Interviewer: The target is a bacterial orotate phosphoribosyltransferase, with this sequence: MSAEARAQLAADIDAAARLTGSFRLRSGAQATEYFDKYRFEADPRLLARVAKAMVLLVPDEVEVLAGVELGGVPIATAMSLFNGRPAAFVRKEAKTYGTCLAVEGGDLRGKHVAIIEDVISTGGAVRDAKARLDEVGAITVAVVCAVWRADRPPAIEGLDIPVFAALTLADLKPR

The starting minibinder is: GEEEEEEEEEREEELEYLRFMLRIGLAIILLAMAEAKQQGDDEAYERAARAMEAFLKYMRKRLAEAEAQ

Designer: Every structure and effect here comes from computer prediction, with nothing measured in a lab.

Interviewer: Does I24F make this binder a better binder?

Designer: No, a worse one, the prediction says. Ile24, in the binder's first helix, rests against the target's Glu41 and Ala42. With phenylalanine there, the complex cannot be placed reliably. The rigid ring may be too bulky so close to the target's helix, and the starting design remains the reference.

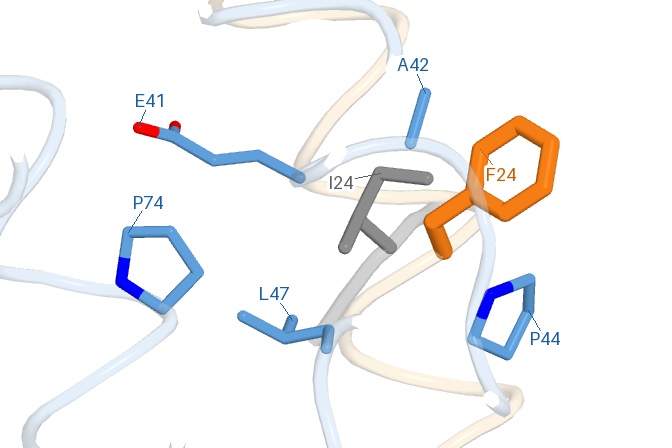
I24F near the target's Glu41, Ala42 and Pro44, with the old side chain gray, the new one orange and target residues blue. These views use one predicted model apiece and draw its polar contacts as dashes; the description keeps to bonds found in a majority of the models.

Interviewer: I'd welcome your opinion on whether F55I pushes the binder's affinity up or down.

Designer: Down, as predicted, so Phe55 stays. From the binder's second helix, it covers the target's Val73 and Thr77. Isoleucine is also hydrophobic, but it is shorter and may not span that surface. This is only an inference, since the variant's position on the target is uncertain.

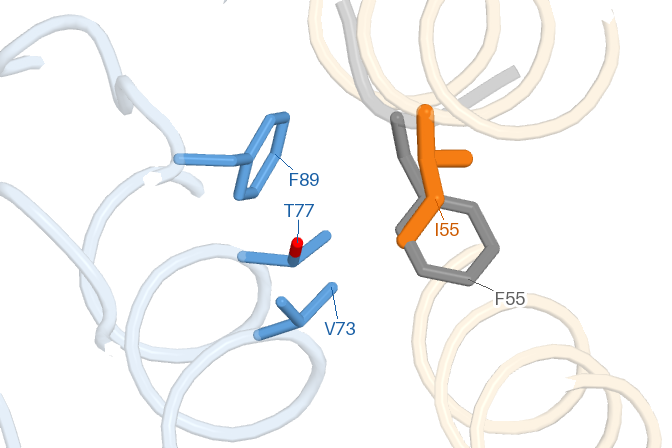
F55I with the target's Val73, Thr77 and Phe89.

Interviewer: Y58F: keep or toss, binding-wise?

Designer: Either. Predicted binding is about the same, and the reference retains tyrosine. Binder Tyr58 hydrogen-bonds to the target's Glu69 and lies against Val73, Phe89, Arg91 and Glu104. Phenylalanine gives up the hydrogen bond and Arg91, holds the rest and adds Leu70. The hydroxyl appears dispensable.

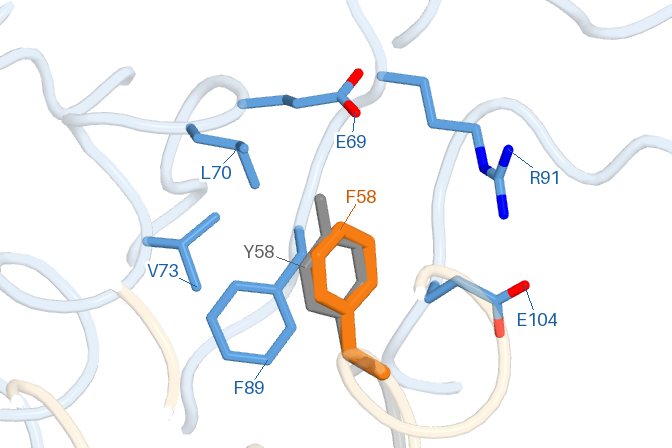
Y58F among the target's Glu69, Leu70, Val73, Phe89, Arg91 and Glu104.

Interviewer: Does I24V improve the binder?

Designer: No, it is predicted to be no different, and isn't adopted. The shorter valine still meets the target's Ala42 but lets go of Glu41, which the binder's Tyr17 and Phe20 pick up. This position seems to tolerate shrinking better than growing a ring.

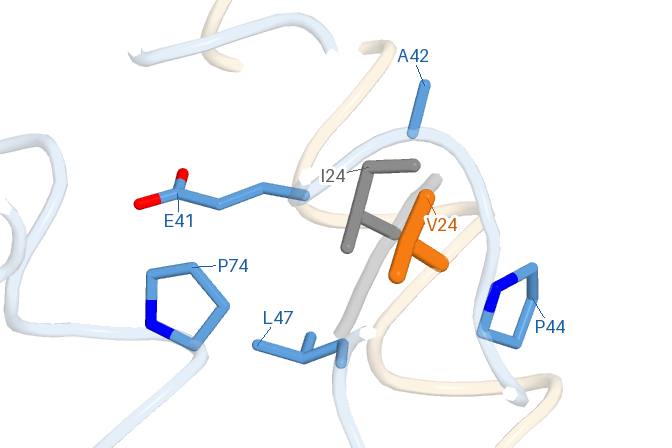
I24V beside the target's Glu41, Ala42 and Pro44.

Interviewer: In your view, does R62N move affinity up or down?

Designer: Down, in the model. Arg62, on the binder's second helix, forms a salt bridge with the target's Glu69, despite the like charge of the target's Arg91 nearby. Short, neutral asparagine cannot make that bridge, which plausibly explains the loss, though no dependable structure emerges. Arginine stays.

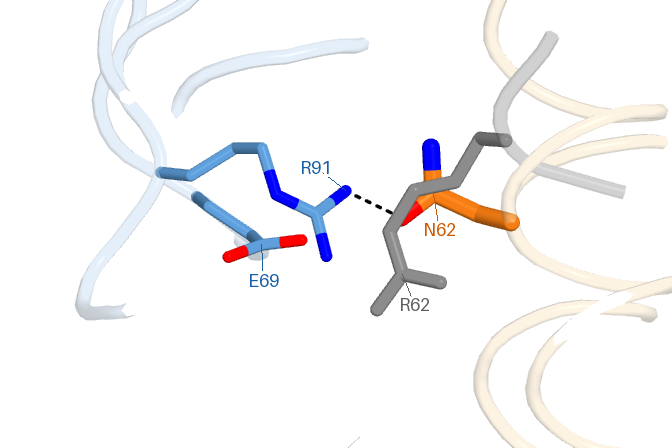
R62N with the target's Glu69 and Arg91.

Interviewer: L18Q: keep or toss?

Designer: Toss; predicted binding worsens. Leu18, in the first helix, only grazes the target's Leu70, and the glutamine variant has no well-defined placement. So faint a contact hardly explains the result. Perhaps the leucine helps support the binder's own fold.

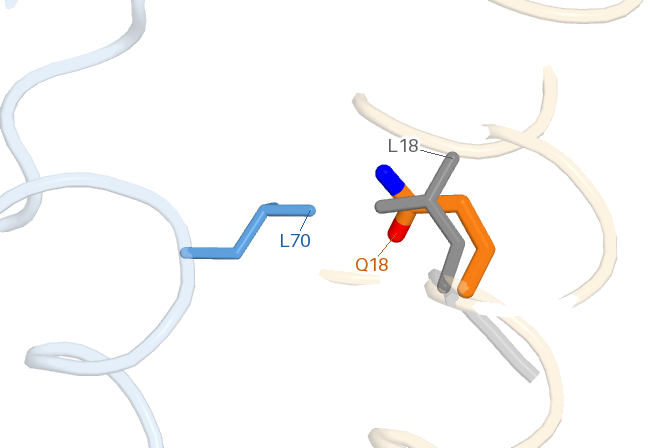
L18Q near the target's Leu70, with the variant laid onto the earlier design's pose.

Interviewer: Is the binder any better with R47V?

Designer: No, it comes out about the same in prediction. Arg47, in the second helix, hydrogen-bonds to the backbone of the target's Leu81 and touches Gly84. Valine's side chain cannot offer that bond, but the variant's structure is too uncertain to show whether anything compensates. The reference keeps arginine.

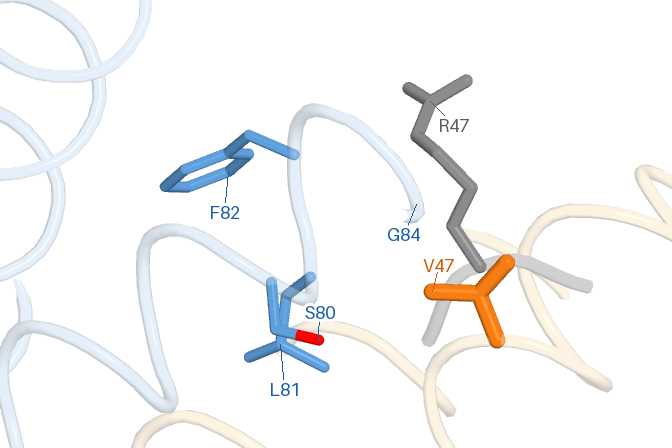
R47V near the target's Ser80, Leu81, Phe82 and Gly84.

Interviewer: What is your opinion of F20M together with K61D: affinity up or down?

Designer: Up, by prediction, and this becomes the reference. In the first helix, Met20 touches the target's Ala42 just as phenylalanine does. In the second, Lys61's salt bridge to the target's Glu104 gives way to one between Asp61 and the target's Lys95, plus contact with Tyr97, although the aspartate sits near Glu104's like charge.

Elsewhere, binder Tyr17 gains a hydrogen bond to Glu41, while binder Ala27 leaves Pro44 and Tyr58 leaves Glu104. The replacements arrive together, so neither can claim the credit.

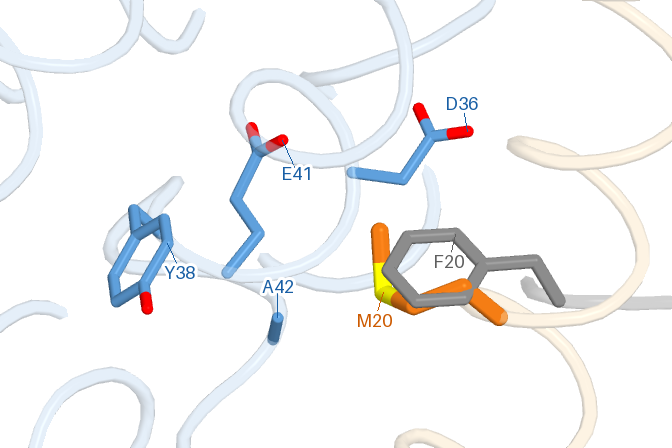
F20M with the target's Asp36, Tyr38, Glu41 and Ala42.

Interviewer: And A54L, keep or toss for binding?

Designer: Keep; predicted binding improves greatly, making this the new reference. Ala54, in the second helix, only just reaches the target's Phe89. Leucine extends to Ala87 and Phe89 on a target strand and to Glu104 and Gly105 in a loop, and the binder's Phe55 now meets Phe89 too. The likely reason is that leucine fills a partly hydrophobic space that alanine leaves open.

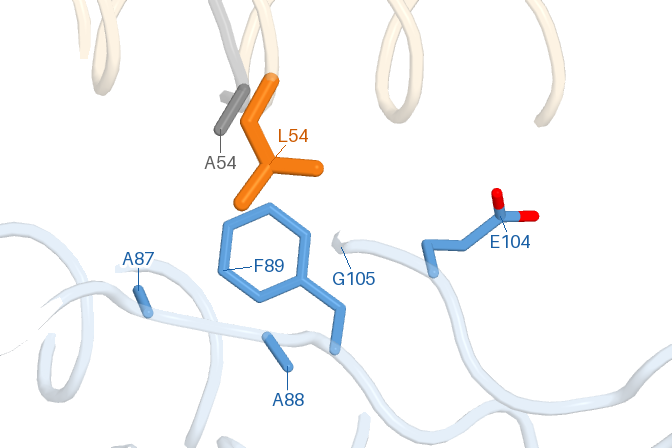
A54L against the target's Ala87, Phe89, Glu104 and Gly105.

Interviewer: Do Y17N and K57Y together make a better binder?

Designer: No, a worse one, as modelled, and neither is carried forward. Binder Tyr17 lies against the target's Tyr38 and Leu70 and hydrogen-bonds to Glu41, whereas asparagine holds only Tyr38. On the second helix, Lys57 has a salt bridge to the target's Glu104, while tyrosine merely brushes Glu104 and Lys95. Binder Leu54 also loses Ala87. New contacts, including a hydrogen bond from binder Asp61 to Tyr97, apparently don't compensate. Either replacement, or both, could be responsible.

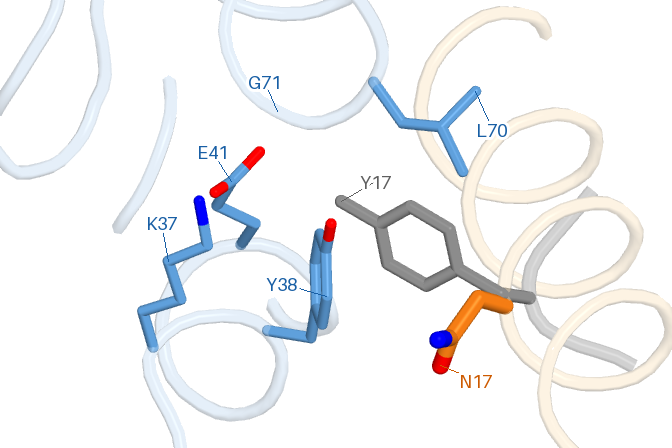
Y17N with the target's Tyr38, Glu41, Leu70 and Gly71.

Interviewer: Which way would you say A32L with L54V pushes affinity?

Designer: Far down, the prediction says, so the reference stands. Ala32, in the first helix, already touches the target's Leu81, and a leucine might crowd it. Valine at 54 probably lacks the reach to cover Ala87, Phe89, Glu104 and Gly105. With no trustworthy structure for the pair, the blame cannot be divided.

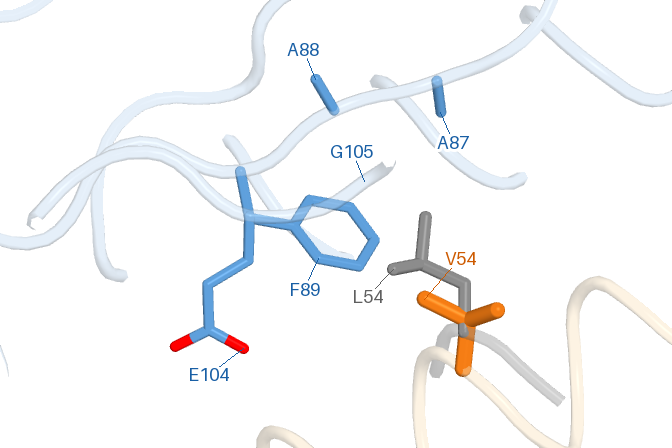
L54V with the target's Ala87, Phe89, Glu104 and Gly105.

Interviewer: I28Y: keep it or toss it?

Designer: Toss; predicted binding is much worse. Ile28, in the first helix, nestles against the target's Leu47 and Ala78. Tyrosine leaves Leu47 and touches Ala48, Ala78, Leu81 and Phe82. Those broader contacts don't account for the decline, but a large ring with a polar tip may fit poorly between these hydrophobic helix faces.

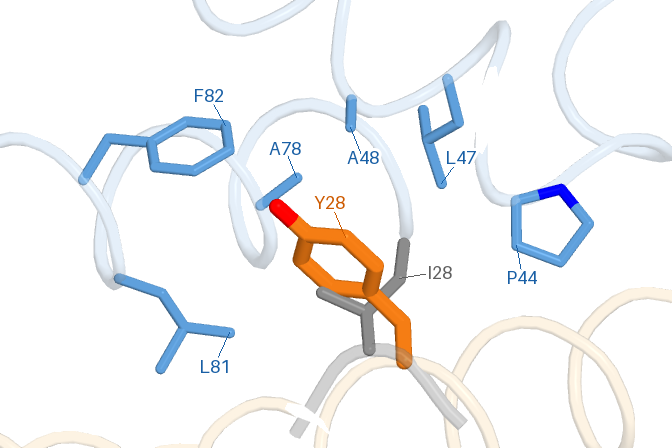
I28Y among the target's Leu47, Ala48, Ala78, Leu81 and Phe82.

Interviewer: Does Y58I give a better binder?

Designer: No, a far worse one by prediction, and it is dropped. In the reference, Tyr58 hydrogen-bonds to the target's Glu69 and sits against Val73 and Phe89. The isoleucine variant settles into no reliable arrangement. Since phenylalanine does without the hydrogen bond in an earlier step, the missing aromatic ring is the likelier cause.

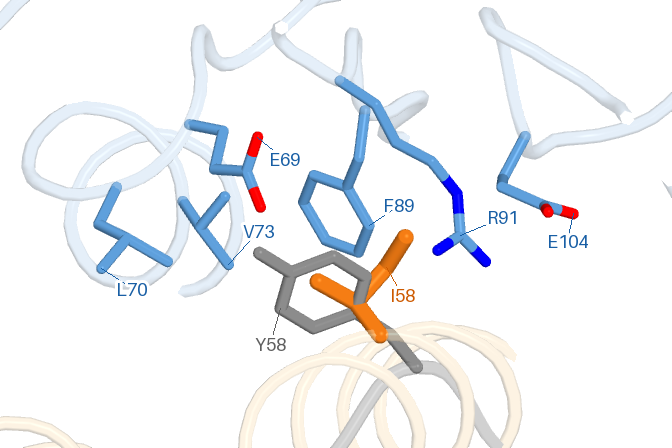
Y58I with the target's Glu69, Val73 and Phe89.

Interviewer: I'd like your view on whether A51L raises or lowers affinity.

Designer: It is predicted to raise it, and the variant becomes the reference. Ala51, in the second helix, makes only glancing contact with the target's Leu81. Leucine spreads over Thr77, Ser80 and Leu81 along that target helix, probably burying more nonpolar surface. Binder Ile28 also trades Leu47 for Leu81, and binder Tyr17 gains Gly71.

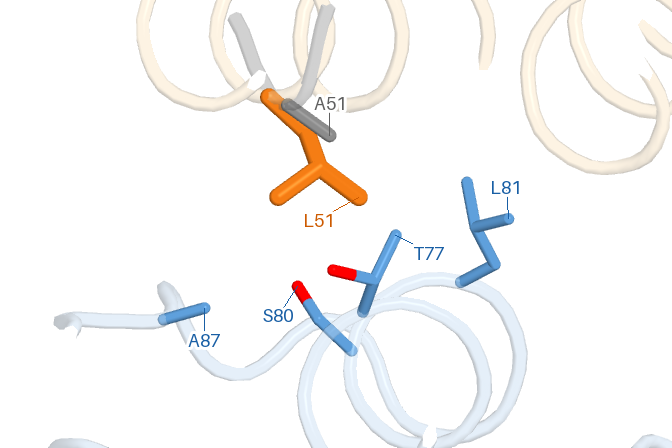
A51L against the target's Thr77, Ser80 and Leu81.

Interviewer: I24V on this reference: keep or toss?

Designer: Either; predicted binding is again essentially unaffected, and Ile24 stays. Both side chains touch the target's Ala42 and Pro44, so isoleucine's extra carbon seems to add little. The salt bridge from binder Lys57 to Glu104 disappears here, without evident cost.

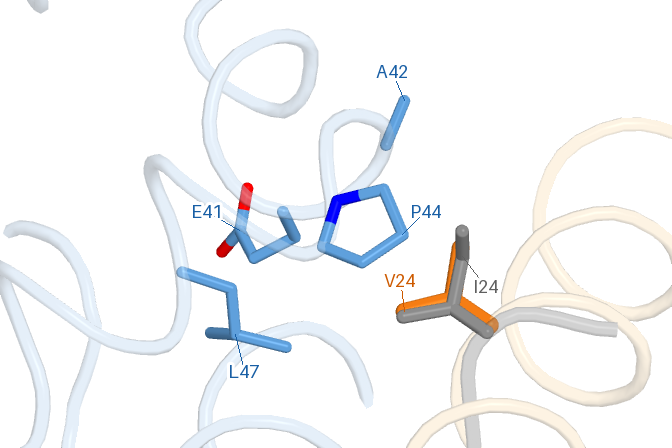
I24V with the target's Glu41, Ala42, Pro44 and Leu47.

Interviewer: Does M59F make the binder better?

Designer: No, it is computed to be worse, so methionine remains. Met59, in the second helix, has no consistent contact with the target. Phenylalanine reaches the target's Val73, but the first helix's contacts rearrange: Tyr17 loses Gly71, Met20 loses Glu41, and Met21 trades Leu70 for Glu41, while Leu18 picks up Leu70. The ring may gain its contact by disturbing that helix.

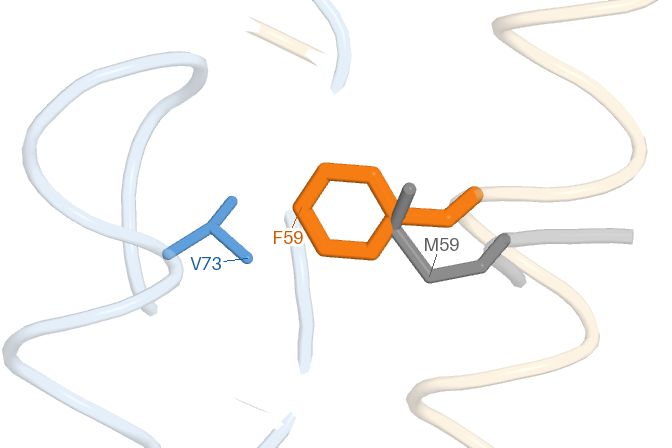
M59F next to the target's Val73.

Interviewer: Would you expect Y58V to send affinity up or down?

Designer: Sharply down, in the prediction, and Tyr58 stays. Valine touches the target's Phe89 and Glu104 but loses Val73 and the hydrogen bond to Glu69. Binder Met21 also comes away from Val73, Tyr17 from Gly71 and Met20 from Glu41. Like isoleucine, valine is branched close to the backbone, and it seemingly cannot bridge Val73 and Phe89 as a flat ring does.

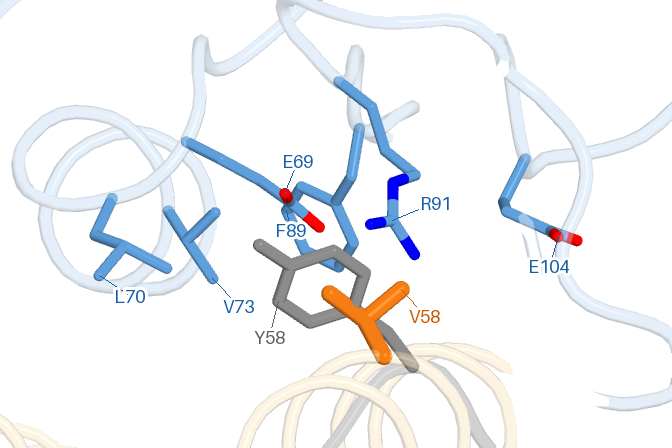
Y58V among the target's Glu69, Val73, Phe89 and Glu104.

Interviewer: Which design comes out best overall?

Designer: The one carrying F20M, K61D, A54L and A51L, which is predicted to bind far better than the start, with a confidently modelled interface. Its sequence is: GEEEEEEEEEREEELEYLRMMLRIGLAIILLAMAEAKQQGDDEAYERAARLMELFLKYMRDRLAEAEAQ

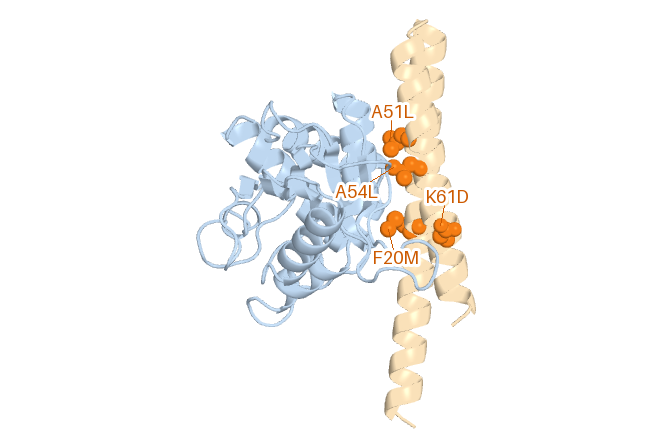
The whole final complex, with the target pale blue, the binder pale orange and side chains that differ from the start as orange spheres.

Interviewer: What does this target want from a binder?

Designer: The predictions favor a hydrophobic face built from both helices. On the second, they favor leucine at 54 over the target's Ala87 and Phe89, leucine at 51 over Thr77, Ser80 and Leu81, and aromatic rings at 55 and 58 against Val73 and Phe89. At the polar edge, they favor Arg62 paired with the target's Glu69.

On the first helix, they favor isoleucine or valine at 24 by the target's Ala42 and Pro44, isoleucine at 28 by Ala78 and Leu81, and leucine at 18. Binder Tyr17 and Met21 cover the target's Leu70, though neither is varied alone. Met20 and Asp61 are supported only as a pair, and Asp61's bridge to Lys95 is absent from the final model.

The predictions disfavor rings at 24, 28 and 59, short branched side chains at 55 and 58, glutamine at 18 and asparagine at 62. The clearest modelled gains come from enlarging alanines that fall just short of the target's hydrophobic surface.